Client: The target is an HTH TetR-type domain-containing protein from the Terrabacteria group. Its site mixes greasy side chains with many charged ones, mostly acidic. How does a binder cover the first kind without stranding the second away from water?

The target: MLVEPGPATAAPGSPPEAAPRRRRGRPNALDRQQVVDAATAIANEDGLDRLSFRALGARLGVAPMTVHRTIGGLDDLHAELVRRTVDEFTATFVWPDEWHEVVRTFATTFRDLMRTHPLVLESHSQRAPLASTESDAVVAEVVGALRRAGLSDEEAMYAFFVVYDFVVGHAGVQVGRGDAPAGRPERHALVGEVLGEHSYDVRFALGLDILIAGIEARASA

The starting minibinder: SEALRRRAAELAHEIMSDVYYLNYLYAKAEARGSTPGNRRKRARTKRQLRERIDEYAEVRARLS

The predicted pose of the binder on its target:
């Protein structure tokens, strides 16, 4: 889901950075950071499907309603977990200089992230969430690279979304089907080999090559 | 160097915001027709985005 901010110079949404921890008049109040940390621990130890206000309350020693009041809804919590996962995954990236390598780094990294973190994929494939799940630096690097390739401002923006949609869609198909069945010994062995030879990797690589070649051709026109 | 990293983060946020705002404005124009106000906002946001991308590239090069 796309964020609908005002003009680019306006801050998106409300002011975000209240000083955490020692907010005045809150010695008994549950810190949002504490909830996020507990949620991370539950997800890592027990799985994402174990995340609930009750489980968080039990872990934090507070009533579930107190957790709800602290973070709002589980959707907001999921968005924060996704954002942190993406930021951690990309935090030490040294982005390549060549534009096509930047695009390839983005696409392969996010495909791998979504394959290994279904919550991230779910957040990016659903319409409800989730502009806030994108690392700011990722957008800046990829759009900047597309501009360096020679695309106009508008084309660079759309090309970013084209690559993004390809990654999300491909990952969604792959994760939704689970591991591709290997080896269907059927009468039509060729079909079984194509489908069972893990065509997801082949399709991803070819699709990305096609997109990069198309972007290059458009930048050269 | 710490000032450059902080500036890079500020620019990245502003670039992300510009990209998503432009996408919103184009989607609105497709759905409801392009008004003079919408066209002005797109033009202004495109100029800002270009300037911010250019500055981000410069800051990124100095951090390398």
């Amino acid at each position: 889901m796309l964020v609908e901010p005002g003009p680019a110079t306006a801050a998106p949404g409300s002011p975000p950075e209240a000083a955490p921890r020692r907010r005045r008049g809150r010695p008994n109040a549950l810190d949002r950071q504490q909830v996020v940390d507990a949620a991370t621990a539950i997800a890592n130890e027990d799985g994402l499907d174990r995340l609930s206000f009750r489980a968080l309350g039990a872990r934090l020693g507070v009533a579930p309603m107190t957790v709800h009041r602290t973070i709002g809804g589980l959707d907001d919590l999921h968005a924060e977990l996704v954002r942190r996962t993406v930021d951690e995954f990309t935090a030490t990236f040294v982005w390549p200089d060549e534009w096509h390598e930047v695009v390839r780094t983005f696409a392969t990294t996010f495909r791998d992230l979504m394959r290994t973190h279904p919550l991230v994929l779910e957040s990016h494939s659903q319409r409800a969430p989730l502009a806030s799940t994108e690392s700011d630096a990722v957008v800046a690097e990829v759009v900047g690279a597309l501009r360096r390739a020679g695309l106009s401002d508008e084309e660079a923006m759309y090309a970013f979304f084209v690559v993004y949609d390809f990654v999300v869609g491909h990952a969604g198909v792959q994760v939704g089907r689970g591991d591709a069945p290997a080896g269907r010994p059927e009468r039509h062995a060729l079909v079984g080999e194509v489908l069972g030879e893990h065509s997801y990797d082949v399709r991803f690589a070819l699709g990305l090559d096609i997109l990069i070649a198309g972007i290059e051709a458009r930048a050269s026109a | 160097s710490e000032a450059l990293r902080r500036r890079a983060a500020e620019l990245a946020h502003e670039i992300m915001s510009d990209v998503y705002y432009l996408n919103y404005l184009y989607a609105k124009a497709e759905a409801r027709g392009s008004t003079p106000g919408n066209r002005r906002k797109r033009a202004r946001t495109k100029r800002q985005l270009r300037e911010r991308i250019d500055e981000y590239a410069e800051v990124r090069a100095r951090l390398s």

Consultant: None of these binders has been made or assayed, so all structures and outcomes are computed. The binder has 64 residues and presents two helices; any higher residue number belongs to the target. Each candidate is compared with the parent, the best design so far.

Client: Binder Asn23, in helix 1, rests against target Phe161. How would Asn23Phe fare?

Consultant: Likely worse than the parent. No reliable pose emerges, though a second ring may crowd Phe161.

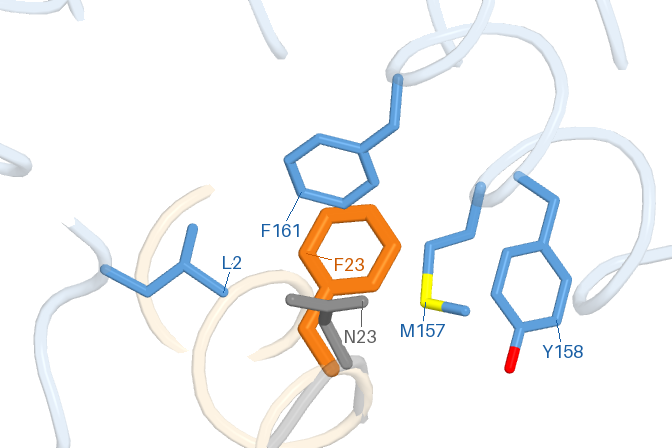
Asn23Phe overlaid on the parent's pose, with the old side chain gray, the new one orange, and target Met157, Tyr158 and Phe161 blue. These views use one predicted model apiece and draw its polar contacts as dashes; a bond that most other predictions lack is treated as absent in the text.

Client: Ile53, in helix 2, only grazes target Val143, Gly144 and Arg147. Is Ile53Leu predicted to bind more strongly?

Consultant: Yes, far more strongly, and it becomes the parent. Leucine settles against Val143 and Arg147, although binder Val19 loses Val143 and Arg60 loses a hydrogen bond to the Trp95 backbone. Branching farther from the backbone probably fits better, and leucine also favors helices.

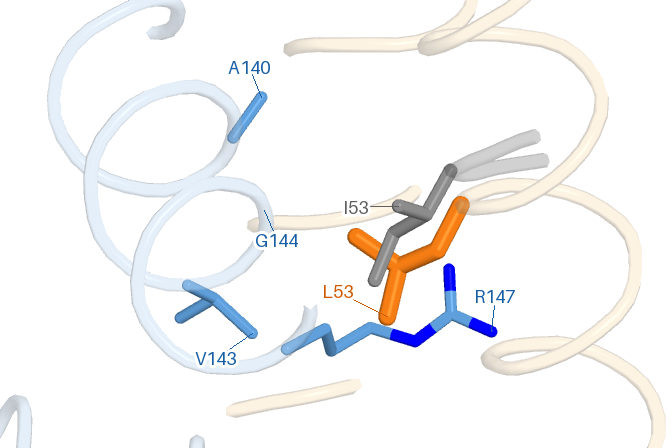
Ile53Leu beside target Val143, Gly144 and Arg147.

Client: Ala12, in helix 1, touches target Asp136, while Asp54, in helix 2, forms a salt bridge with Arg147. True or false: Ala12Leu/Asp54Glu binds about as well as the parent?

Consultant: False; predicted binding is far worse, with no dependable pose. Either longer side chain could disturb the fit, and this candidate cannot separate them.

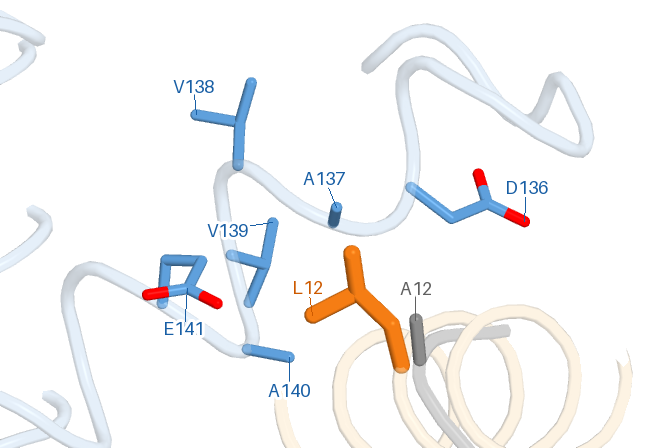
Ala12Leu overlaid on the parent's pose near target Asp136, Ala137 and Ala140.

Client: Met16, in helix 1, lies against target Ala131, Asp136 and Val139. Is the binder improved by Met16Pro?

Consultant: It appears not; modelled binding worsens greatly. Proline keeps Asp136 and Val139 but loses Ala131, while binder Ala12 gains Ala137. Lacking a backbone amide hydrogen, proline probably distorts the helix.

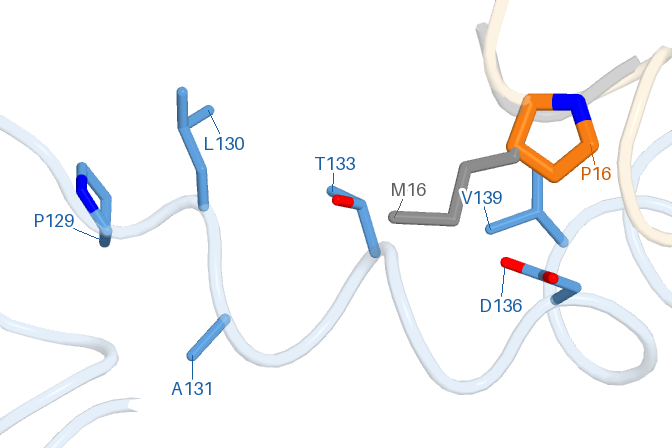
Met16Pro with target Ala131, Asp136 and Val139.

Client: Back to Ala12, against target Asp136. How would the binder fare with Ala12Lys?

Consultant: Likely far worse, and it cannot be placed with confidence. Despite the neighboring acid, there may be too little room for lysine.

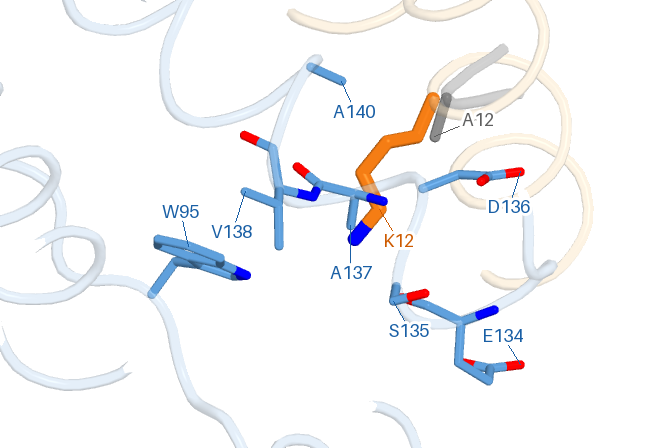
Ala12Lys overlaid on the parent's pose near target Asp136 and Ala137.

Client: Met16 touches target Ala131, Asp136 and Val139, and Leu53 touches Val143 and Arg147. Is Met16Thr/Leu53Ile predicted to bind more strongly?

Consultant: No, more weakly. Threonine contacts Ala131 and Val139 and hydrogen-bonds to Asp136, while isoleucine keeps only Arg147. Undoing the helpful leucine could explain the loss, so threonine's own effect is unclear.

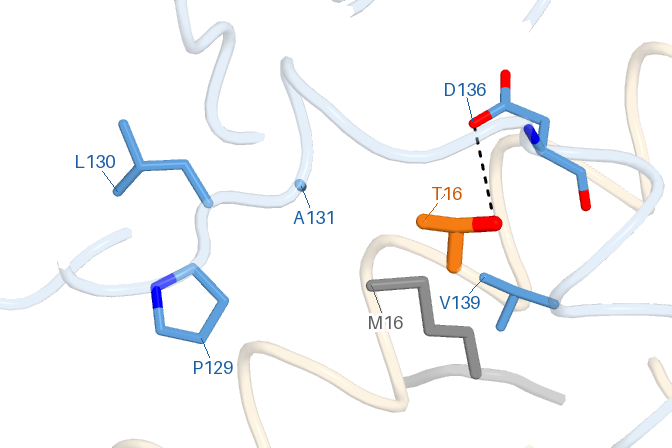
Met16Thr with target Ala131, Asp136 and Val139.

Client: Asp54 pairs with target Arg147. True or false: Asp54Trp leaves binding about the same?

Consultant: False; computed binding is far worse, with no trustworthy pose. Trading a salt bridge for a bulky ring is the probable cost.

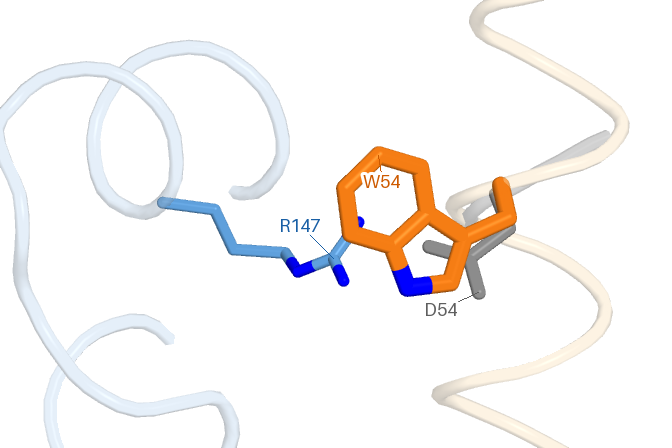
Asp54Trp overlaid on the parent's pose beside target Arg147.

Client: Tyr26, in helix 1, leans on target Glu154, Met157 and Tyr158 and hydrogen-bonds to Glu154. Does Tyr26Phe improve the binder?

Consultant: It appears not; the prediction hardly changes, and tyrosine stays. Phenylalanine touches the same residues without the hydrogen bond, suggesting that the hydroxyl is dispensable.

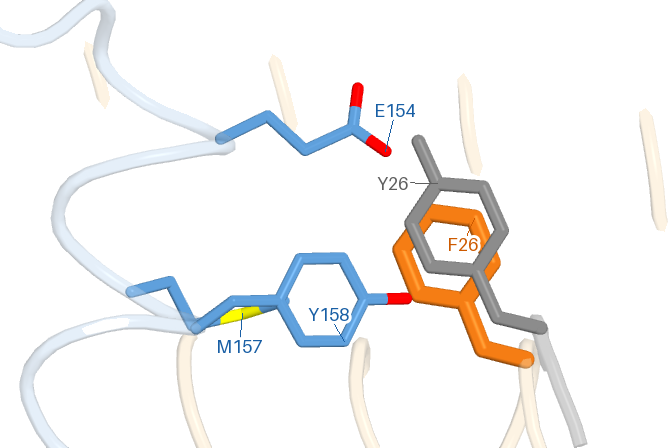
Tyr26Phe with target Glu154, Met157 and Tyr158.

Client: Ala8, in helix 1, has no lasting contact with the target. How would Ala8Lys fare?

Consultant: Likely better than the parent, and the replacement is carried forward. Lysine reaches target Glu141 to form a salt bridge, which plausibly extends the interface.

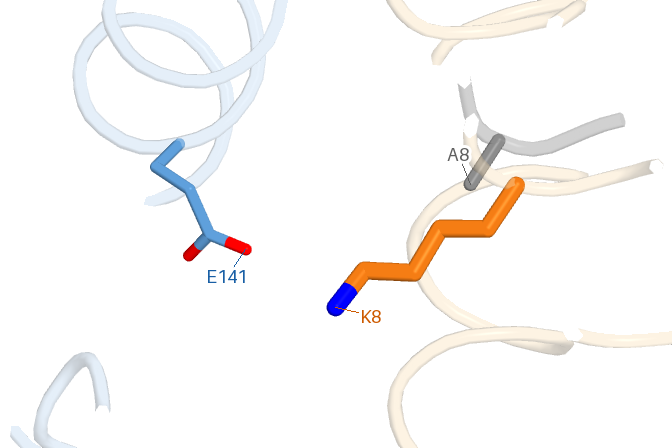
Ala8Lys beside target Glu141.

Client: Asp54 still bridges to target Arg147. Is Asp54Asn predicted to bind more strongly?

Consultant: No, it appears comparable, so aspartate remains. Asparagine hydrogen-bonds to Arg147, so a small polar partner seems sufficient. That suggests tryptophan's trouble goes beyond lost charge.

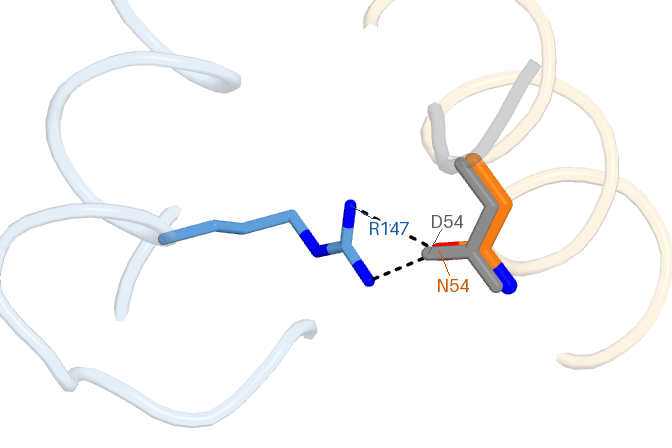
Asp54Asn beside target Arg147.

Client: In this parent, Met16 touches target Asp136 and Val139. True or false: Met16Tyr binds about equally well?

Consultant: True, as modelled, and the parent stands. Tyrosine keeps both contacts, so there seems to be room for a ring.

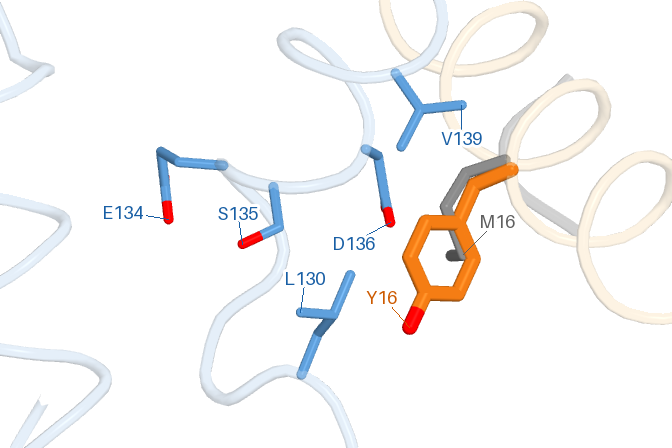
Met16Tyr with target Glu134, Asp136 and Val139.

Client: Tyr20, in helix 1, touches and hydrogen-bonds to target Glu134, and Asn23 meets Phe161. Is the binder improved by Tyr20Phe/Asn23Leu?

Consultant: It appears not; predicted binding worsens. Phenylalanine contacts Leu130 and Phe161, and leucine contacts Met157, Tyr158 and Phe161, but the Glu134 bond goes and binder Val19 loses Val139. The greasier pair may shift the helix, though neither replacement can be blamed alone.

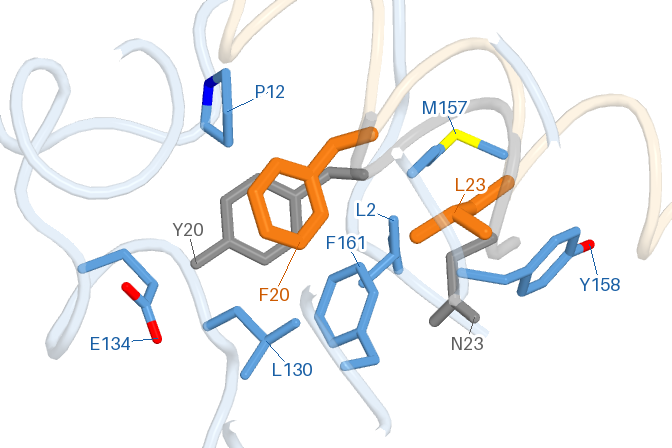
Tyr20Phe/Asn23Leu with target Leu130, Glu134, Met157, Tyr158 and Phe161.

Client: Asp18, in helix 1, has no stable target partner, while Tyr20 has Glu134. How would Asp18Leu/Tyr20Asn fare?

Consultant: Likely on par with the parent, which is kept. Leu18 finds no partner either, and Asn20 touches target Ala131. Unless the replacements offset each other, neither tyrosine's ring nor its Glu134 bond seems essential.

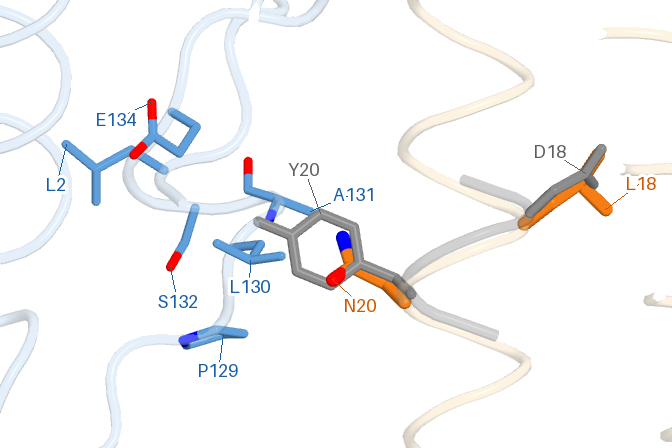
Asp18Leu/Tyr20Asn with target Leu130, Ala131 and Glu134.

Client: Met16 rests on target Asp136 and Val139, and neighboring Ser17 makes no consistent contact. Is Met16His/Ser17Ile predicted to bind more strongly?

Consultant: Yes, and both replacements enter the parent. Histidine nestles among Ala131, Glu134, Asp136 and Val139, hydrogen-bonding to Asp136 and the Ala131 backbone. Ile17 makes no regular contact, and binder Lys46 loses a salt bridge to Glu154. Histidine's bonds offer a plausible explanation, but its share is not isolated.

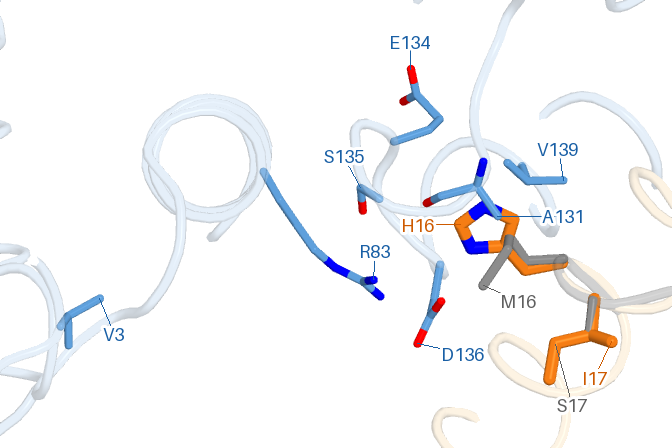
Met16His/Ser17Ile with target Ala131, Glu134, Asp136 and Val139.

Client: Lys46, in helix 2, now just brushes target Glu154. True or false: Lys46Tyr and the parent bind about equally?

Consultant: True, by prediction, so lysine stays. Tyrosine lies against Asp153 and Glu154, but a ring probably gains little from covering acids.

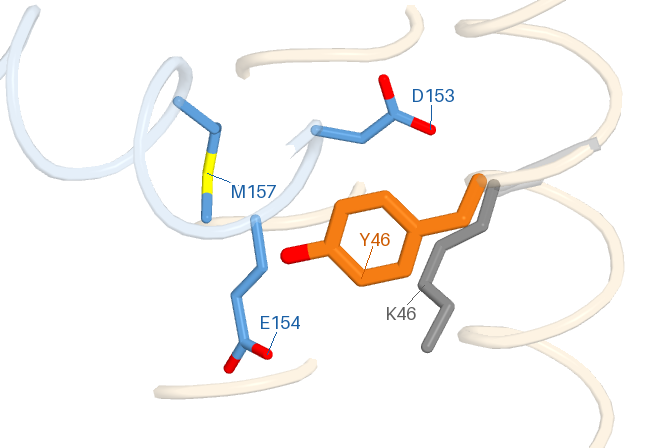
Lys46Tyr with target Asp153, Glu154 and Met157.

Client: His16 hydrogen-bonds to target Ala131 and Asp136 and touches Glu134 and Val139. Does His16Gly improve the binder?

Consultant: It appears not; computed binding worsens. Glycine retains only a glancing contact with Val139. The lost bonds and packing probably matter, and glycine may also loosen the helix.

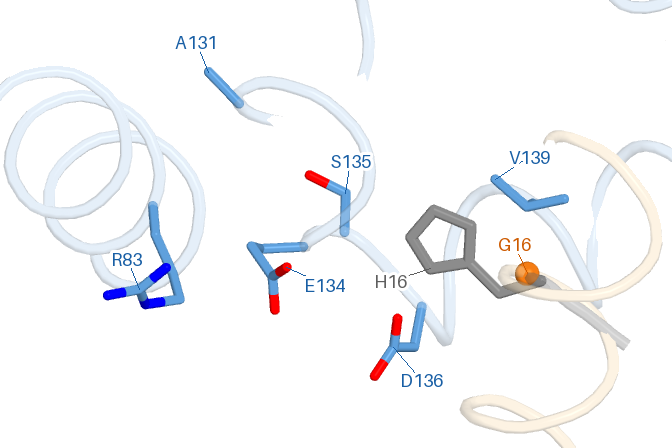
His16Gly with target Ala131, Glu134, Asp136 and Val139.

Client: Val19, in helix 1, sits among target Val139, Met157 and Phe161. How would Val19Asn fare?

Consultant: Likely far worse than the parent, with no convincing pose. An amide there would presumably shed water without finding hydrogen-bond partners.

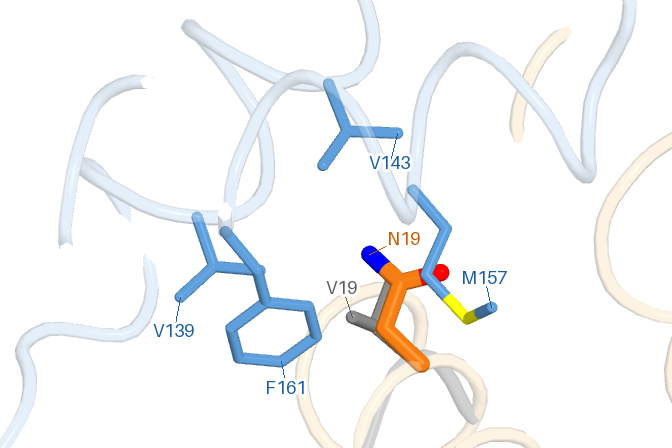
Val19Asn overlaid on the parent's pose near target Val139, Val143, Met157 and Phe161.

Client: Which design comes out best overall?

Consultant: The one carrying Ala8Lys/Met16His/Ser17Ile/Ile53Leu, predicted to bind far better than the start, with a confidently modelled interface.

Its sequence: SEALRRRKAELAHEIHIDVYYLNYLYAKAEARGSTPGNRRKRARTKRQLRERLDEYAEVRARLS

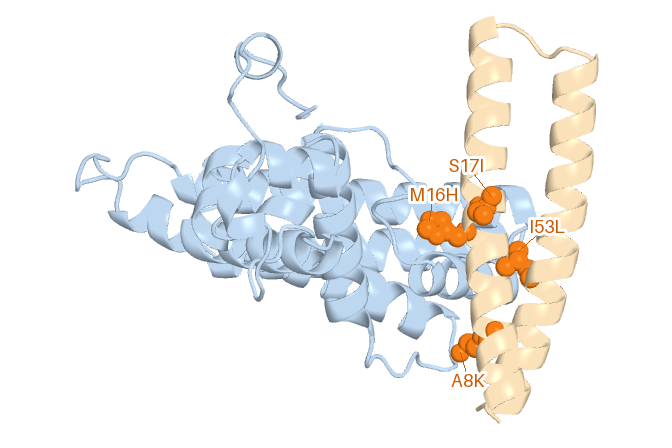
The final complex, with the target pale blue, the binder pale orange and side chains that differ from the start as orange spheres.

Client: So what does this target want from a binder?

Consultant: The predictions favor a closely fitted hydrophobic center: binder Val19 against target Val139, Met157 and Phe161, and Leu53 against Val143 and Arg147. Position 12 seems to need a small side chain, while either tyrosine or phenylalanine serves at 26.

Around that center they favor polar partners: lysine at 8 for target Glu141, aspartate or asparagine at 54 for Arg147, and histidine at 16, alongside Ile17, for Asp136 and the Ala131 backbone. Binder His13, Arg50, Tyr56 and Arg60 also meet target acids, though no candidate probes them.

They disfavor bulk at 12, large rings at 23 or 54, proline or glycine at 16, and a polar amide at 19. Extra greasy contact alone is no guarantee of better predicted binding.